# Refining a minibinder against a DUF4290 protein

The target was a DUF4290 domain-containing protein from the Bacteroidota/Chlorobiota group, and the binder was a helical protein of 89 residues. All structures and binding effects here were predicted from computer models, not measured.

Target sequence: MSYDRDILDRKVGRNAQLFAQAIARLDTARARFPYLRILVCLIEKAHPEWTRPEPRPRRVARLAEKMSGGALCPEEVAAVAQARDDERSPRSNGQKVKR

Starting binder: QSFENYIKYETREEAIKVRRELARRVEERIASGKSDPLMEVVSEILKDIAKILKENPNLSPQQKEILSMILNMIGRYLDSEDPEDFFNQ

Structure prediction before any mutation:
Amino acid sequence: MSYDRDILDRKVGRNAQLFAQAIARLDTARARFPYLRILVCLIEKAHPEWTRPEPRPRRVARLAEKMSGGALCPEEVAAVAQARDDERSPRSNGQKVKR
Amino acid sequence: QSFENYIKYETREEAIKVRRELARRVEERIASGKSDPLMEVVSEILKDIAKILKENPNLSPQQKEILSMILNMIGRYLDSEDPEDFFNQ
Repeated sequence: MSYDRDILDRKVGRNAQLFAQAIARLDTARARFPYLRILVCLIEKAHPEWTRPEPRPRRVARLAEKMSGGALCPEEVAAVAQARDDERSPRSNGQKVKR
Repeated sequence: QSFENYIKYETREEAIKVRRELARRVEERIASGKSDPLMEVVSEILKDIAKILKENPNLSPQQKEILSMILNMIGRYLDSEDPEDFFNQ
């Protein structure tokens, strides 16, 4: 009871919620970027069921915005999530530029 | 356990030292075959933190706070080996 009401998303947990709020206080997108990479990783691992047709970067971004009380820009977070996806699976886009 | 309270790392050098020790513990756990899927995530996060520390010789107070939060989460997980301690309290 006390736990569920205080946490916006119990799978991601209170620690990640506080982390999102702290990142939002950084002044520039450049400063936020490396920490947003970590936040996105936490959210994605907490929600492995997010495999629906809706793009996962958008879902991750929406949750990050909510956890930060609206302070994080969802477009910024989605771009970070997409960048991480591109790093892990470049061939998933049909791209084999380096080959 | 000694990690129940938040530990603030006041300097970049403290964060580097803690990250290195946590990374050593993670590598030992993986090498011993006692790792789980979350351990691989933690390993990835620690590599990201190493890059942050390398690329930011002058951390702001806010950045130090964020790094302290992340390092505390990882330390708690390594001490208990309970995934709930990583995500939840």

The starting binder laid helices 2 and 3 against the target's helices. Its Ile45, Ile52, Ile66 and Ile70 covered a hydrophobic patch including target Phe19, Tyr35 and Ile38, while its Glu44, Asp48 and Glu65 formed salt bridges with target Arg84, Arg37 and Arg25, respectively. In helix 4, binder Phe86 and Phe87 touched target Leu42 and Val12.

## Round 1

The variant combining glutamate 44 to arginine, isoleucine 66 to phenylalanine, methionine 73 to tyrosine and glutamine 89 to asparagine was predicted to engage the target far less strongly than the starting design.

No reliable pose emerged. Arginine may have repelled target Arg84, or phenylalanine may have crowded the site Ile66 had filled.

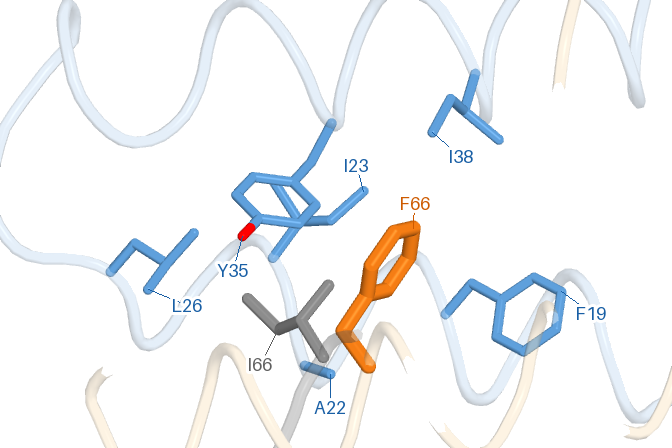
Isoleucine 66 to phenylalanine near target Phe19, Ile23 and Tyr35, with the old side chain gray, the new one orange and target residues blue. Here and below, any dashes link polar atoms that lie close in one sampled model; the text goes by what most predictions agree on, which may be fewer bonds.

## Round 2

According to the model, valine 41 to alanine, glutamate 44 to leucine, leucine 59 to tyrosine and glutamine 89 to leucine together decreased binding.

Binder Leu44 lost the salt bridge to target Arg84. The other new side chains added no contacts, and the starting design stayed.

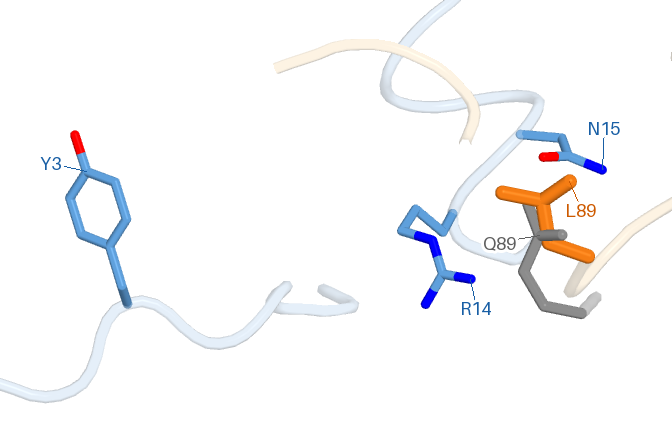
Glutamine 89 to leucine near target Arg14 and Asn15.

## Round 3

With aspartate 48 to glutamate and phenylalanine 87 to tyrosine in place, the binder was predicted to outperform the starting design.

Binder Glu48, one methylene longer than aspartate, bridged to target Arg84 as well as Arg37 while still touching Ile38. Binder Tyr87 traded packing on target Val12 for backbone hydrogen bonds with Arg14 and Asn15, and binder Asn88 also bonded to that Arg14 backbone. Either substitution could have helped, and both were carried forward.

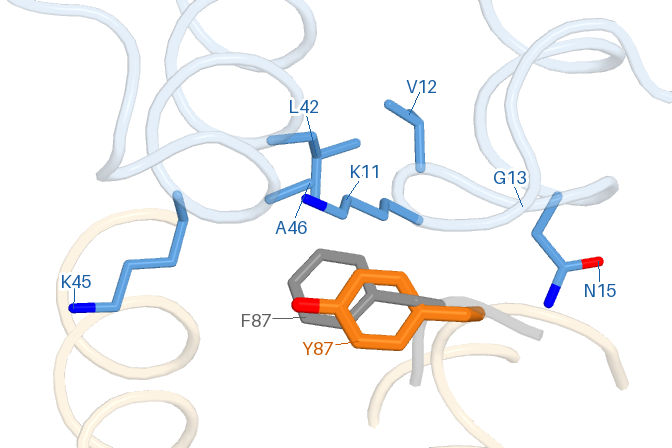
Phenylalanine 87 to tyrosine near target Val12, Gly13 and Asn15.

## Round 4

Introducing phenylalanine 3 to glutamine, glutamate 44 to methionine, glutamate 48 to phenylalanine and methionine 73 to threonine was expected to weaken binding greatly.

Binder Met44 and Phe48 still packed against the target, but the salt bridges to its Arg37 and Arg84 vanished, probably leaving those charges poorly compensated. The shorter binder Thr73 also lost target Leu42.

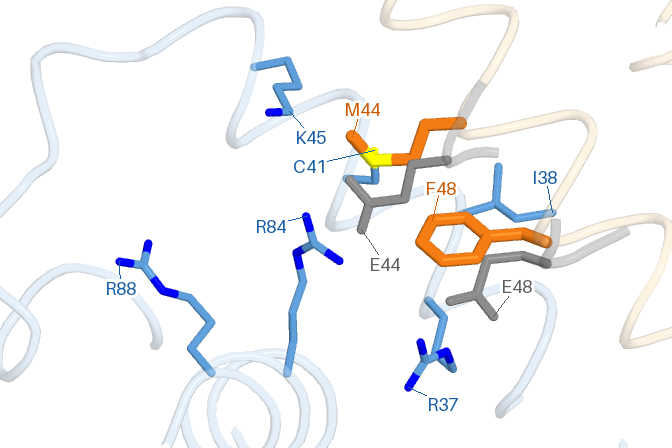
Glutamate 48 to phenylalanine and glutamate 44 to methionine near target Arg37, Cys41 and Arg84.

## Round 5

The variant with isoleucine 45 to alanine and leucine 59 to tryptophan was predicted to bind less strongly than the best design so far.

Binder Ala45 still touched target Ile38, though a methyl group probably filled that space poorly. Binder Trp59 found no lasting partner, and Glu48 lost its bridge to target Arg84.

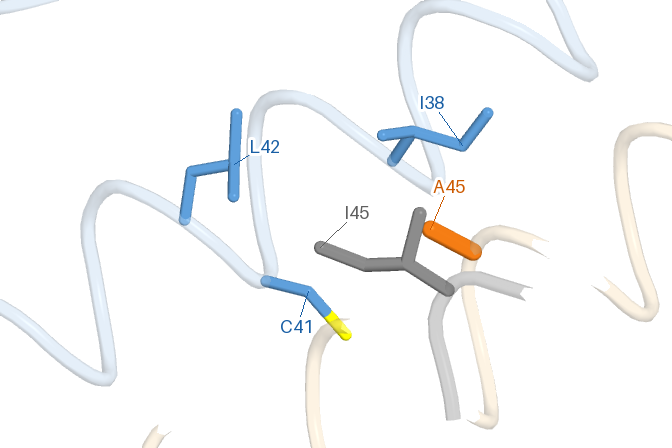
Isoleucine 45 to alanine near target Ile38, Cys41 and Leu42.

## Round 6

In the model, tyrosine 6 to phenylalanine, alanine 15 to leucine, isoleucine 45 to threonine and tyrosine 87 to phenylalanine sharply decreased binding.

With Phe87 restored, binder residues 87 and 88 lost their hydrogen bonds to the target's Arg14–Asn15 segment. Binder Thr45 also brought a hydroxyl toward hydrophobic target Ile38, a likely mismatch. Binder positions 6 and 15 made no lasting contact.

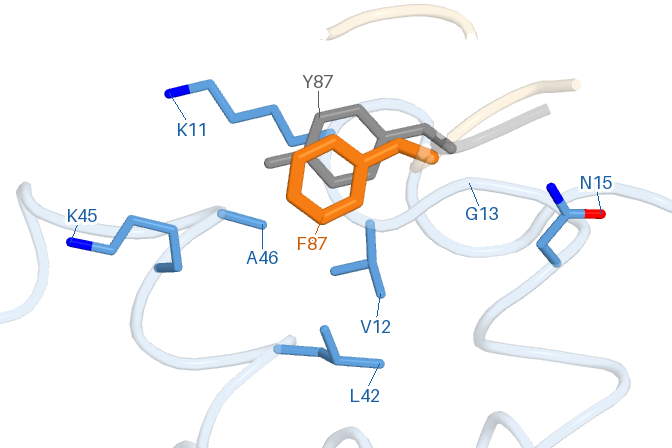
Tyrosine 87 to phenylalanine near target Val12, Gly13 and Asn15.

## Round 7

With isoleucine 52 to tryptophan, glutamine 62 to methionine, phenylalanine 86 to leucine and glutamine 89 to aspartate, the binder was predicted to fall far short of the best design so far.

The model could not place it confidently. Tryptophan may have been too bulky beside target Pro34 and Tyr35, but the cause remained uncertain.

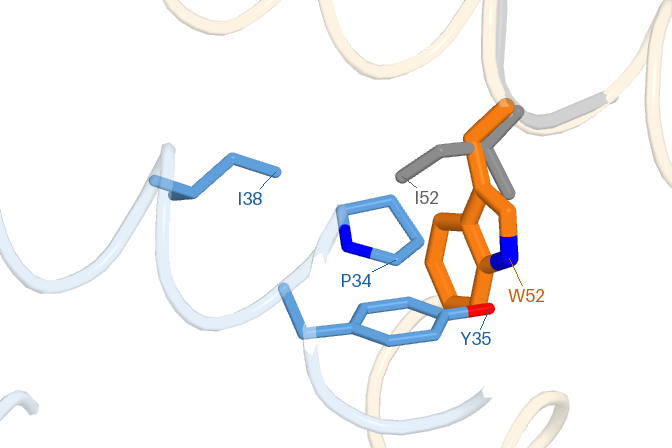
Isoleucine 52 to tryptophan, laid onto the earlier design's pose, near target Pro34, Tyr35 and Ile38.

## Round 8

Introducing glutamate 4 to methionine, isoleucine 52 to valine, glutamine 63 to histidine and methionine 73 to isoleucine was expected to weaken binding.

Binder His63 preserved glutamine's hydrogen bond to target Tyr35, suggesting that the cost lay elsewhere. Binder Val52 no longer reached that ring, Ile73 lost target Leu42, and binder Lys51 sat near the like-charged target Arg37.

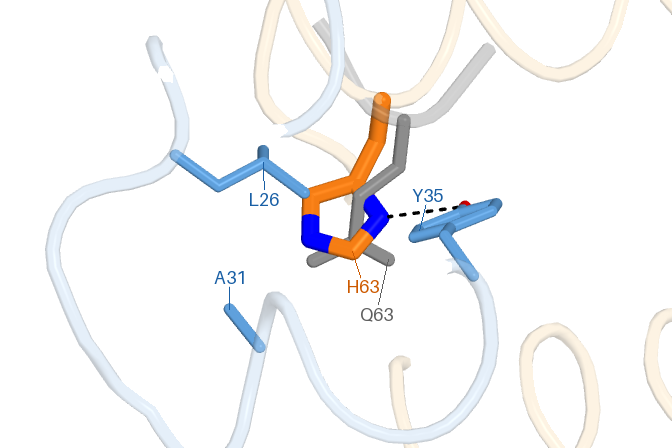
Glutamine 63 to histidine near target Leu26, Ala31 and Tyr35.

## Round 9

The variant with glutamate 4 to glutamine, proline 37 to tyrosine, glutamate 44 to asparagine and tyrosine 87 to asparagine was predicted to bind about as strongly as the best design so far, which was retained.

Binder Asn87 kept the backbone pairing with target Arg14 and Asn15, so that pairing did not require a ring. Binder Asn44 lost its bridge to target Arg84, which was perhaps dispensable while Glu48 reached the same arginine.

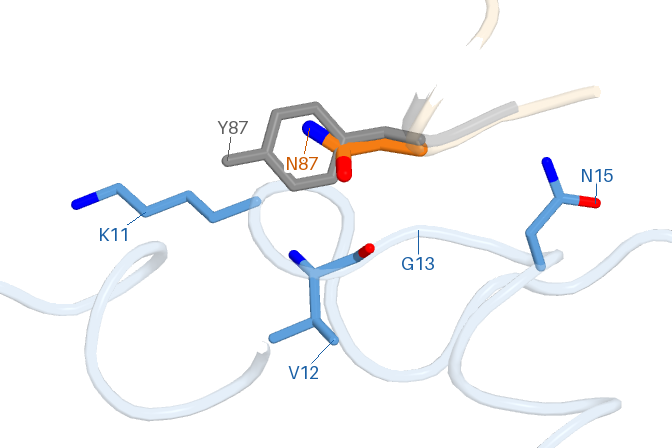
Tyrosine 87 to asparagine near target Val12, Gly13 and Asn15.

## Round 10

According to the model, glutamine 63 to phenylalanine with asparagine 88 to tryptophan greatly decreased binding.

Binder Trp88 spread across target Ile7, Arg10, Gly13 and Arg14 but gave up its hydrogen bonds to Arg14. Binder Phe63 packed against target Ala31 and Tyr35, bonding to the latter only through its backbone. Added bulk apparently could not replace polar side chains.

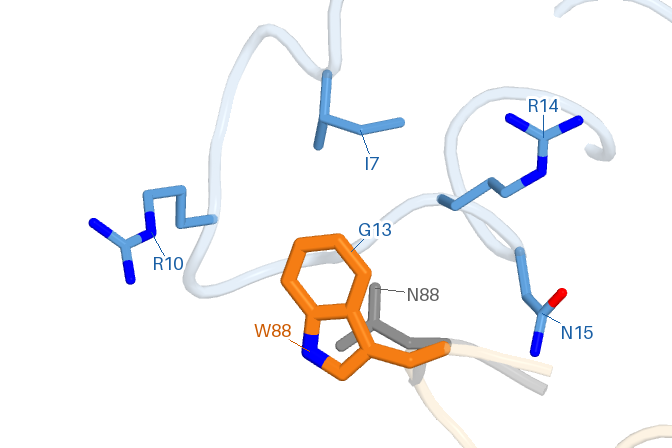
Asparagine 88 to tryptophan near target Ile7, Arg10 and Arg14.

## Round 11

With isoleucine 52 to phenylalanine, glutamine 63 to methionine, isoleucine 66 to methionine and asparagine 88 to glutamine, the binder was predicted to perform far below the best design so far.

No dependable pose was found. Binder positions 52, 63 and 66 had all touched target Tyr35, so changing them together may have spoiled the fit around it.

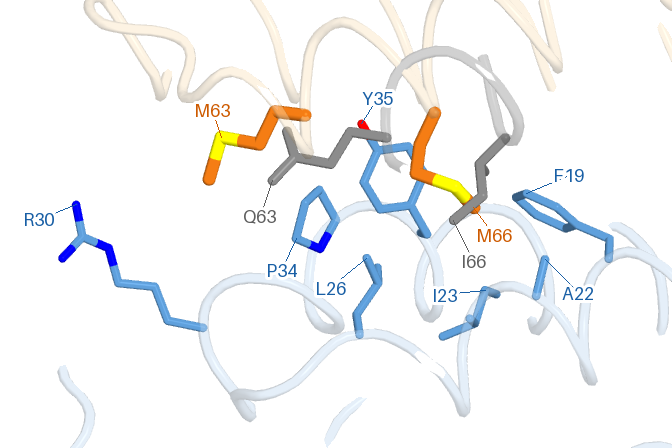
Isoleucine 66 to methionine and glutamine 63 to methionine near target Phe19, Leu26 and Tyr35.

## Round 12

Introducing glutamate 14 to serine, isoleucine 45 to valine, glutamine 63 to glutamate and methionine 73 to tryptophan was expected to improve binding.

Binder Trp73 kept target Asn15 and exchanged Leu42 for Phe19, plausibly a good partner for its broad ring. Binder Glu63 retained the hydrogen bond to target Tyr35, and Val45 kept target Ile38 while releasing Leu42. Binder Gln89 gained a backbone hydrogen bond to target Asn15 as Tyr87 lost one. No substitution could be credited alone, and all four were carried forward.

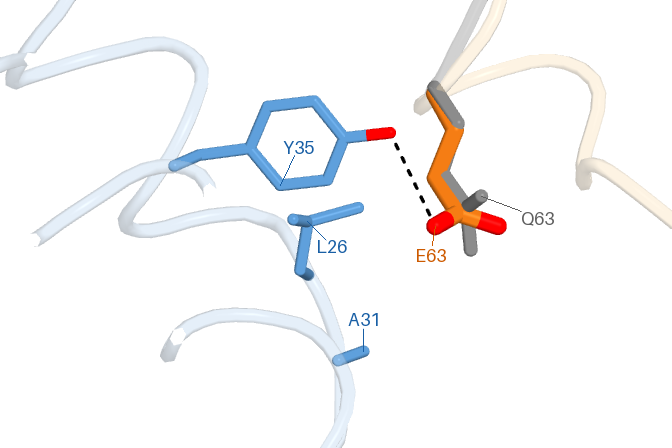
Glutamine 63 to glutamate near target Leu26, Ala31 and Tyr35.

## Round 13

The variant with phenylalanine 3 to leucine, alanine 50 to glycine, glutamate 55 to threonine and tryptophan 73 to methionine was predicted to bind less strongly than the best design so far.

Only binder position 73 had steadily touched the target, and methionine lost target Phe19. This suggested that tryptophan had helped, although Gly50 could also have destabilized the binder's helix.

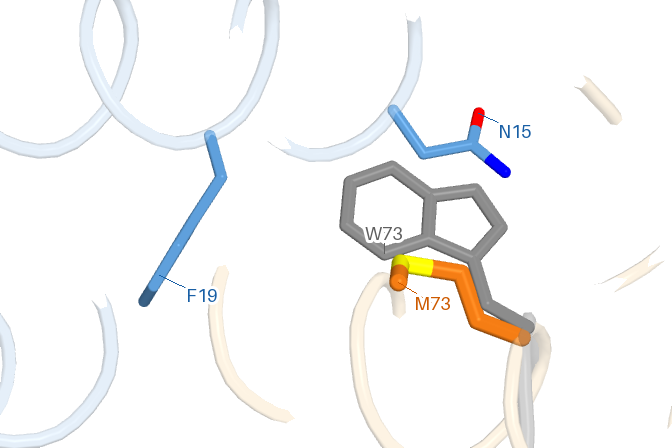
Tryptophan 73 to methionine near target Asn15 and Phe19.

## Round 14

In the model, glutamate 44 to asparagine, valine 45 to phenylalanine, glutamate 48 to isoleucine and leucine 67 to alanine decreased binding steeply.

Binder Phe45 and Ile48 added hydrophobic contacts, but the bridges to target Arg37 and Arg84 disappeared. Binder Ala67 only grazed target Tyr35, and Glu63 lost it altogether. Since Asn44 had been tolerated in round 9, the other substitutions were likelier causes.

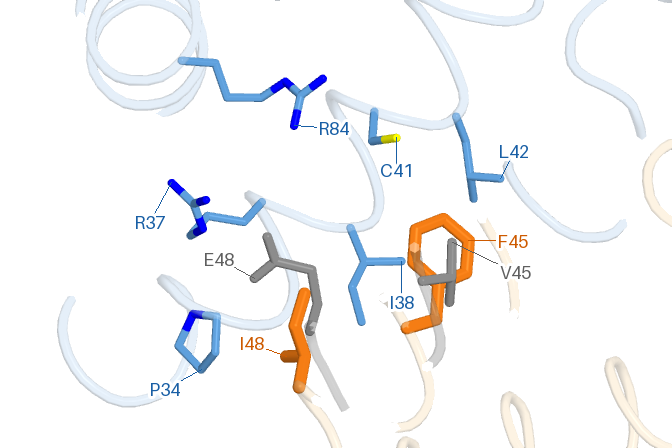
Glutamate 48 to isoleucine and valine 45 to phenylalanine near target Arg37, Ile38 and Arg84.

## Round 15

With isoleucine 66 to leucine and phenylalanine 86 to tyrosine, the binder was predicted to roughly match the best design so far, and neither substitution was kept.

Binder Leu66 touched only target Ile23 and Tyr35, but binder Met69 picked up target Phe19. The binder's tail lost hydrogen bonds while gaining packing on target Gly13 and Asn15, so the changes may have balanced.

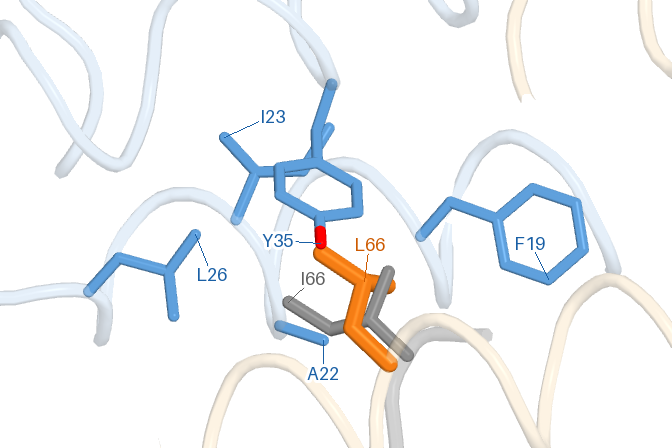
Isoleucine 66 to leucine near target Phe19, Ile23 and Tyr35.

## Round 16

Introducing glutamate 48 to tyrosine, serine 60 to lysine, isoleucine 66 to leucine and isoleucine 70 to tyrosine was expected to weaken binding greatly.

Binder Tyr48 offered target Arg84 a hydrogen bond in place of the salt bridges, probably a poor exchange. Binder Tyr70 reached the backbone of target Tyr35, while Glu63 lost its own bond to that residue.

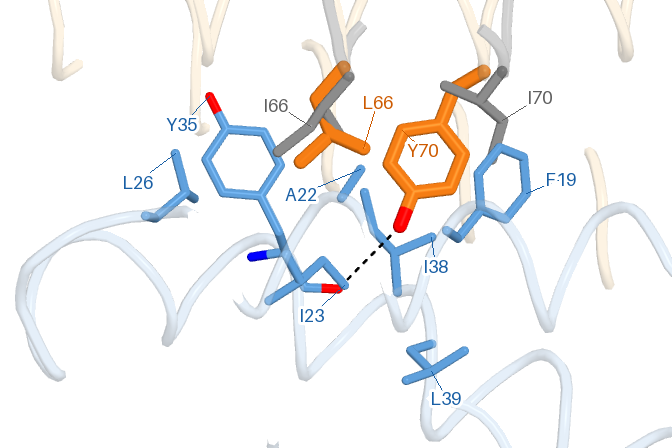
Isoleucine 66 to leucine and isoleucine 70 to tyrosine near target Phe19, Tyr35 and Ile38.

## Round 17

The variant with glutamate 63 to lysine, isoleucine 70 to leucine, tryptophan 73 to arginine and glutamine 89 to asparagine was predicted to engage the target less strongly than the best design so far.

The binder adopted a different pose, in which none of these positions made lasting contact. The new positive charges may have suited the arginine-rich target poorly.

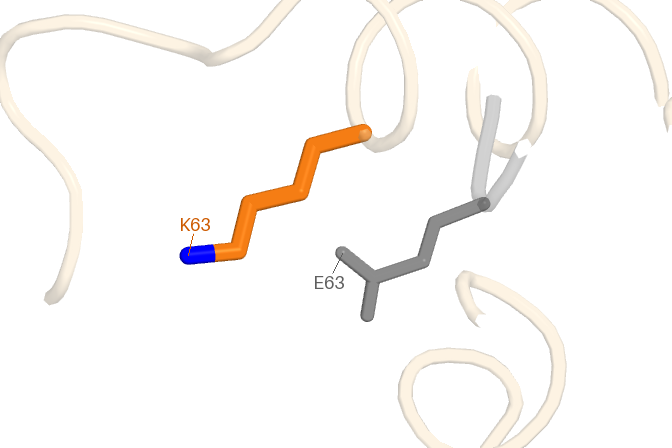
Glutamate 63 to lysine, with the old binder laid onto the new pose and no target residue close enough to draw.

## Round 18

According to the model, serine 60 to tyrosine with glutamate 63 to valine greatly decreased binding.

Binder Val63 still touched target Tyr35, but its side chain could not hydrogen-bond, a plausible cause of the drop. Binder Tyr60 found no partner, and Ile66 lost target Leu26.

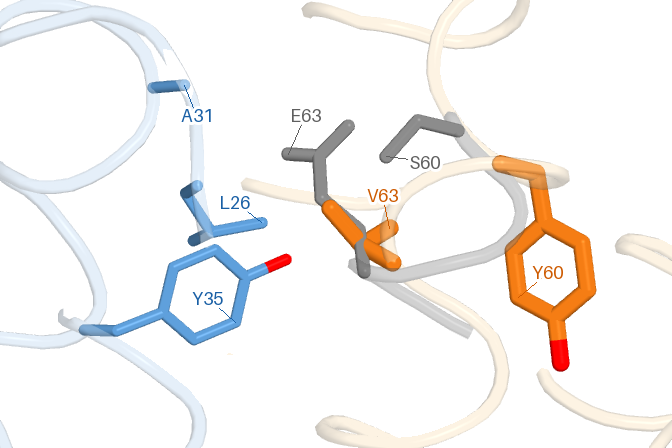
Glutamate 63 to valine and serine 60 to tyrosine near target Leu26, Ala31 and Tyr35.

## What this target wants from a binder

The best design overall came from round 12 and included the substitutions from round 3. It had a confidently modelled interface and was predicted to bind far better than the starting design.

Final binder: QSFENYIKYETRESAIKVRRELARRVEERIASGKSDPLMEVVSEVLKEIAKILKENPNLSPQEKEILSMILNWIGRYLDSEDPEDFYNQ

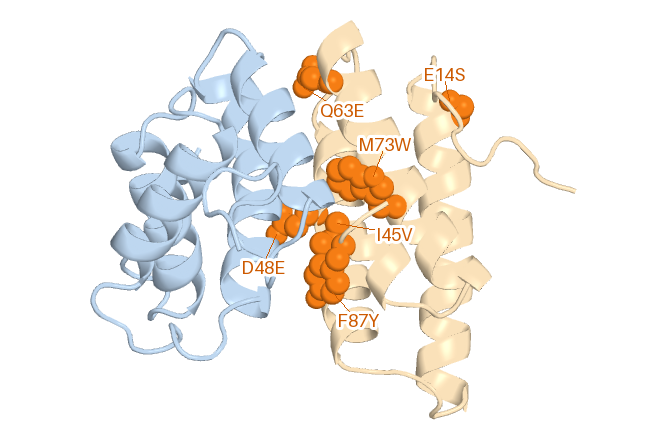
The final complex, with the target pale blue, the binder pale orange and side chains that differ from the start as orange spheres.

Because substitutions came in groups, individual preferences remained inferences. The predictions favored glutamate at binder position 48, spanning target Arg37 and Arg84, while the charge at 44 seemed less important. They favored medium-sized aliphatic side chains at binder positions 45, 52, 66, 67 and 70 over target Phe19, Tyr35 and Ile38. At binder position 63 they favored glutamate or glutamine, able to hydrogen-bond to target Tyr35, and at 73 tryptophan against target Phe19. For the binder's tail, they favored tyrosine or asparagine at 87 and asparagine at 88, bonding to the target's Arg14–Asn15 backbone.

The predictions argued against removing the charge at binder position 48, placing nonpolar side chains at 63, adding positive charge at the interface, or forcing aromatic rings into positions 45, 52, 66 and 70.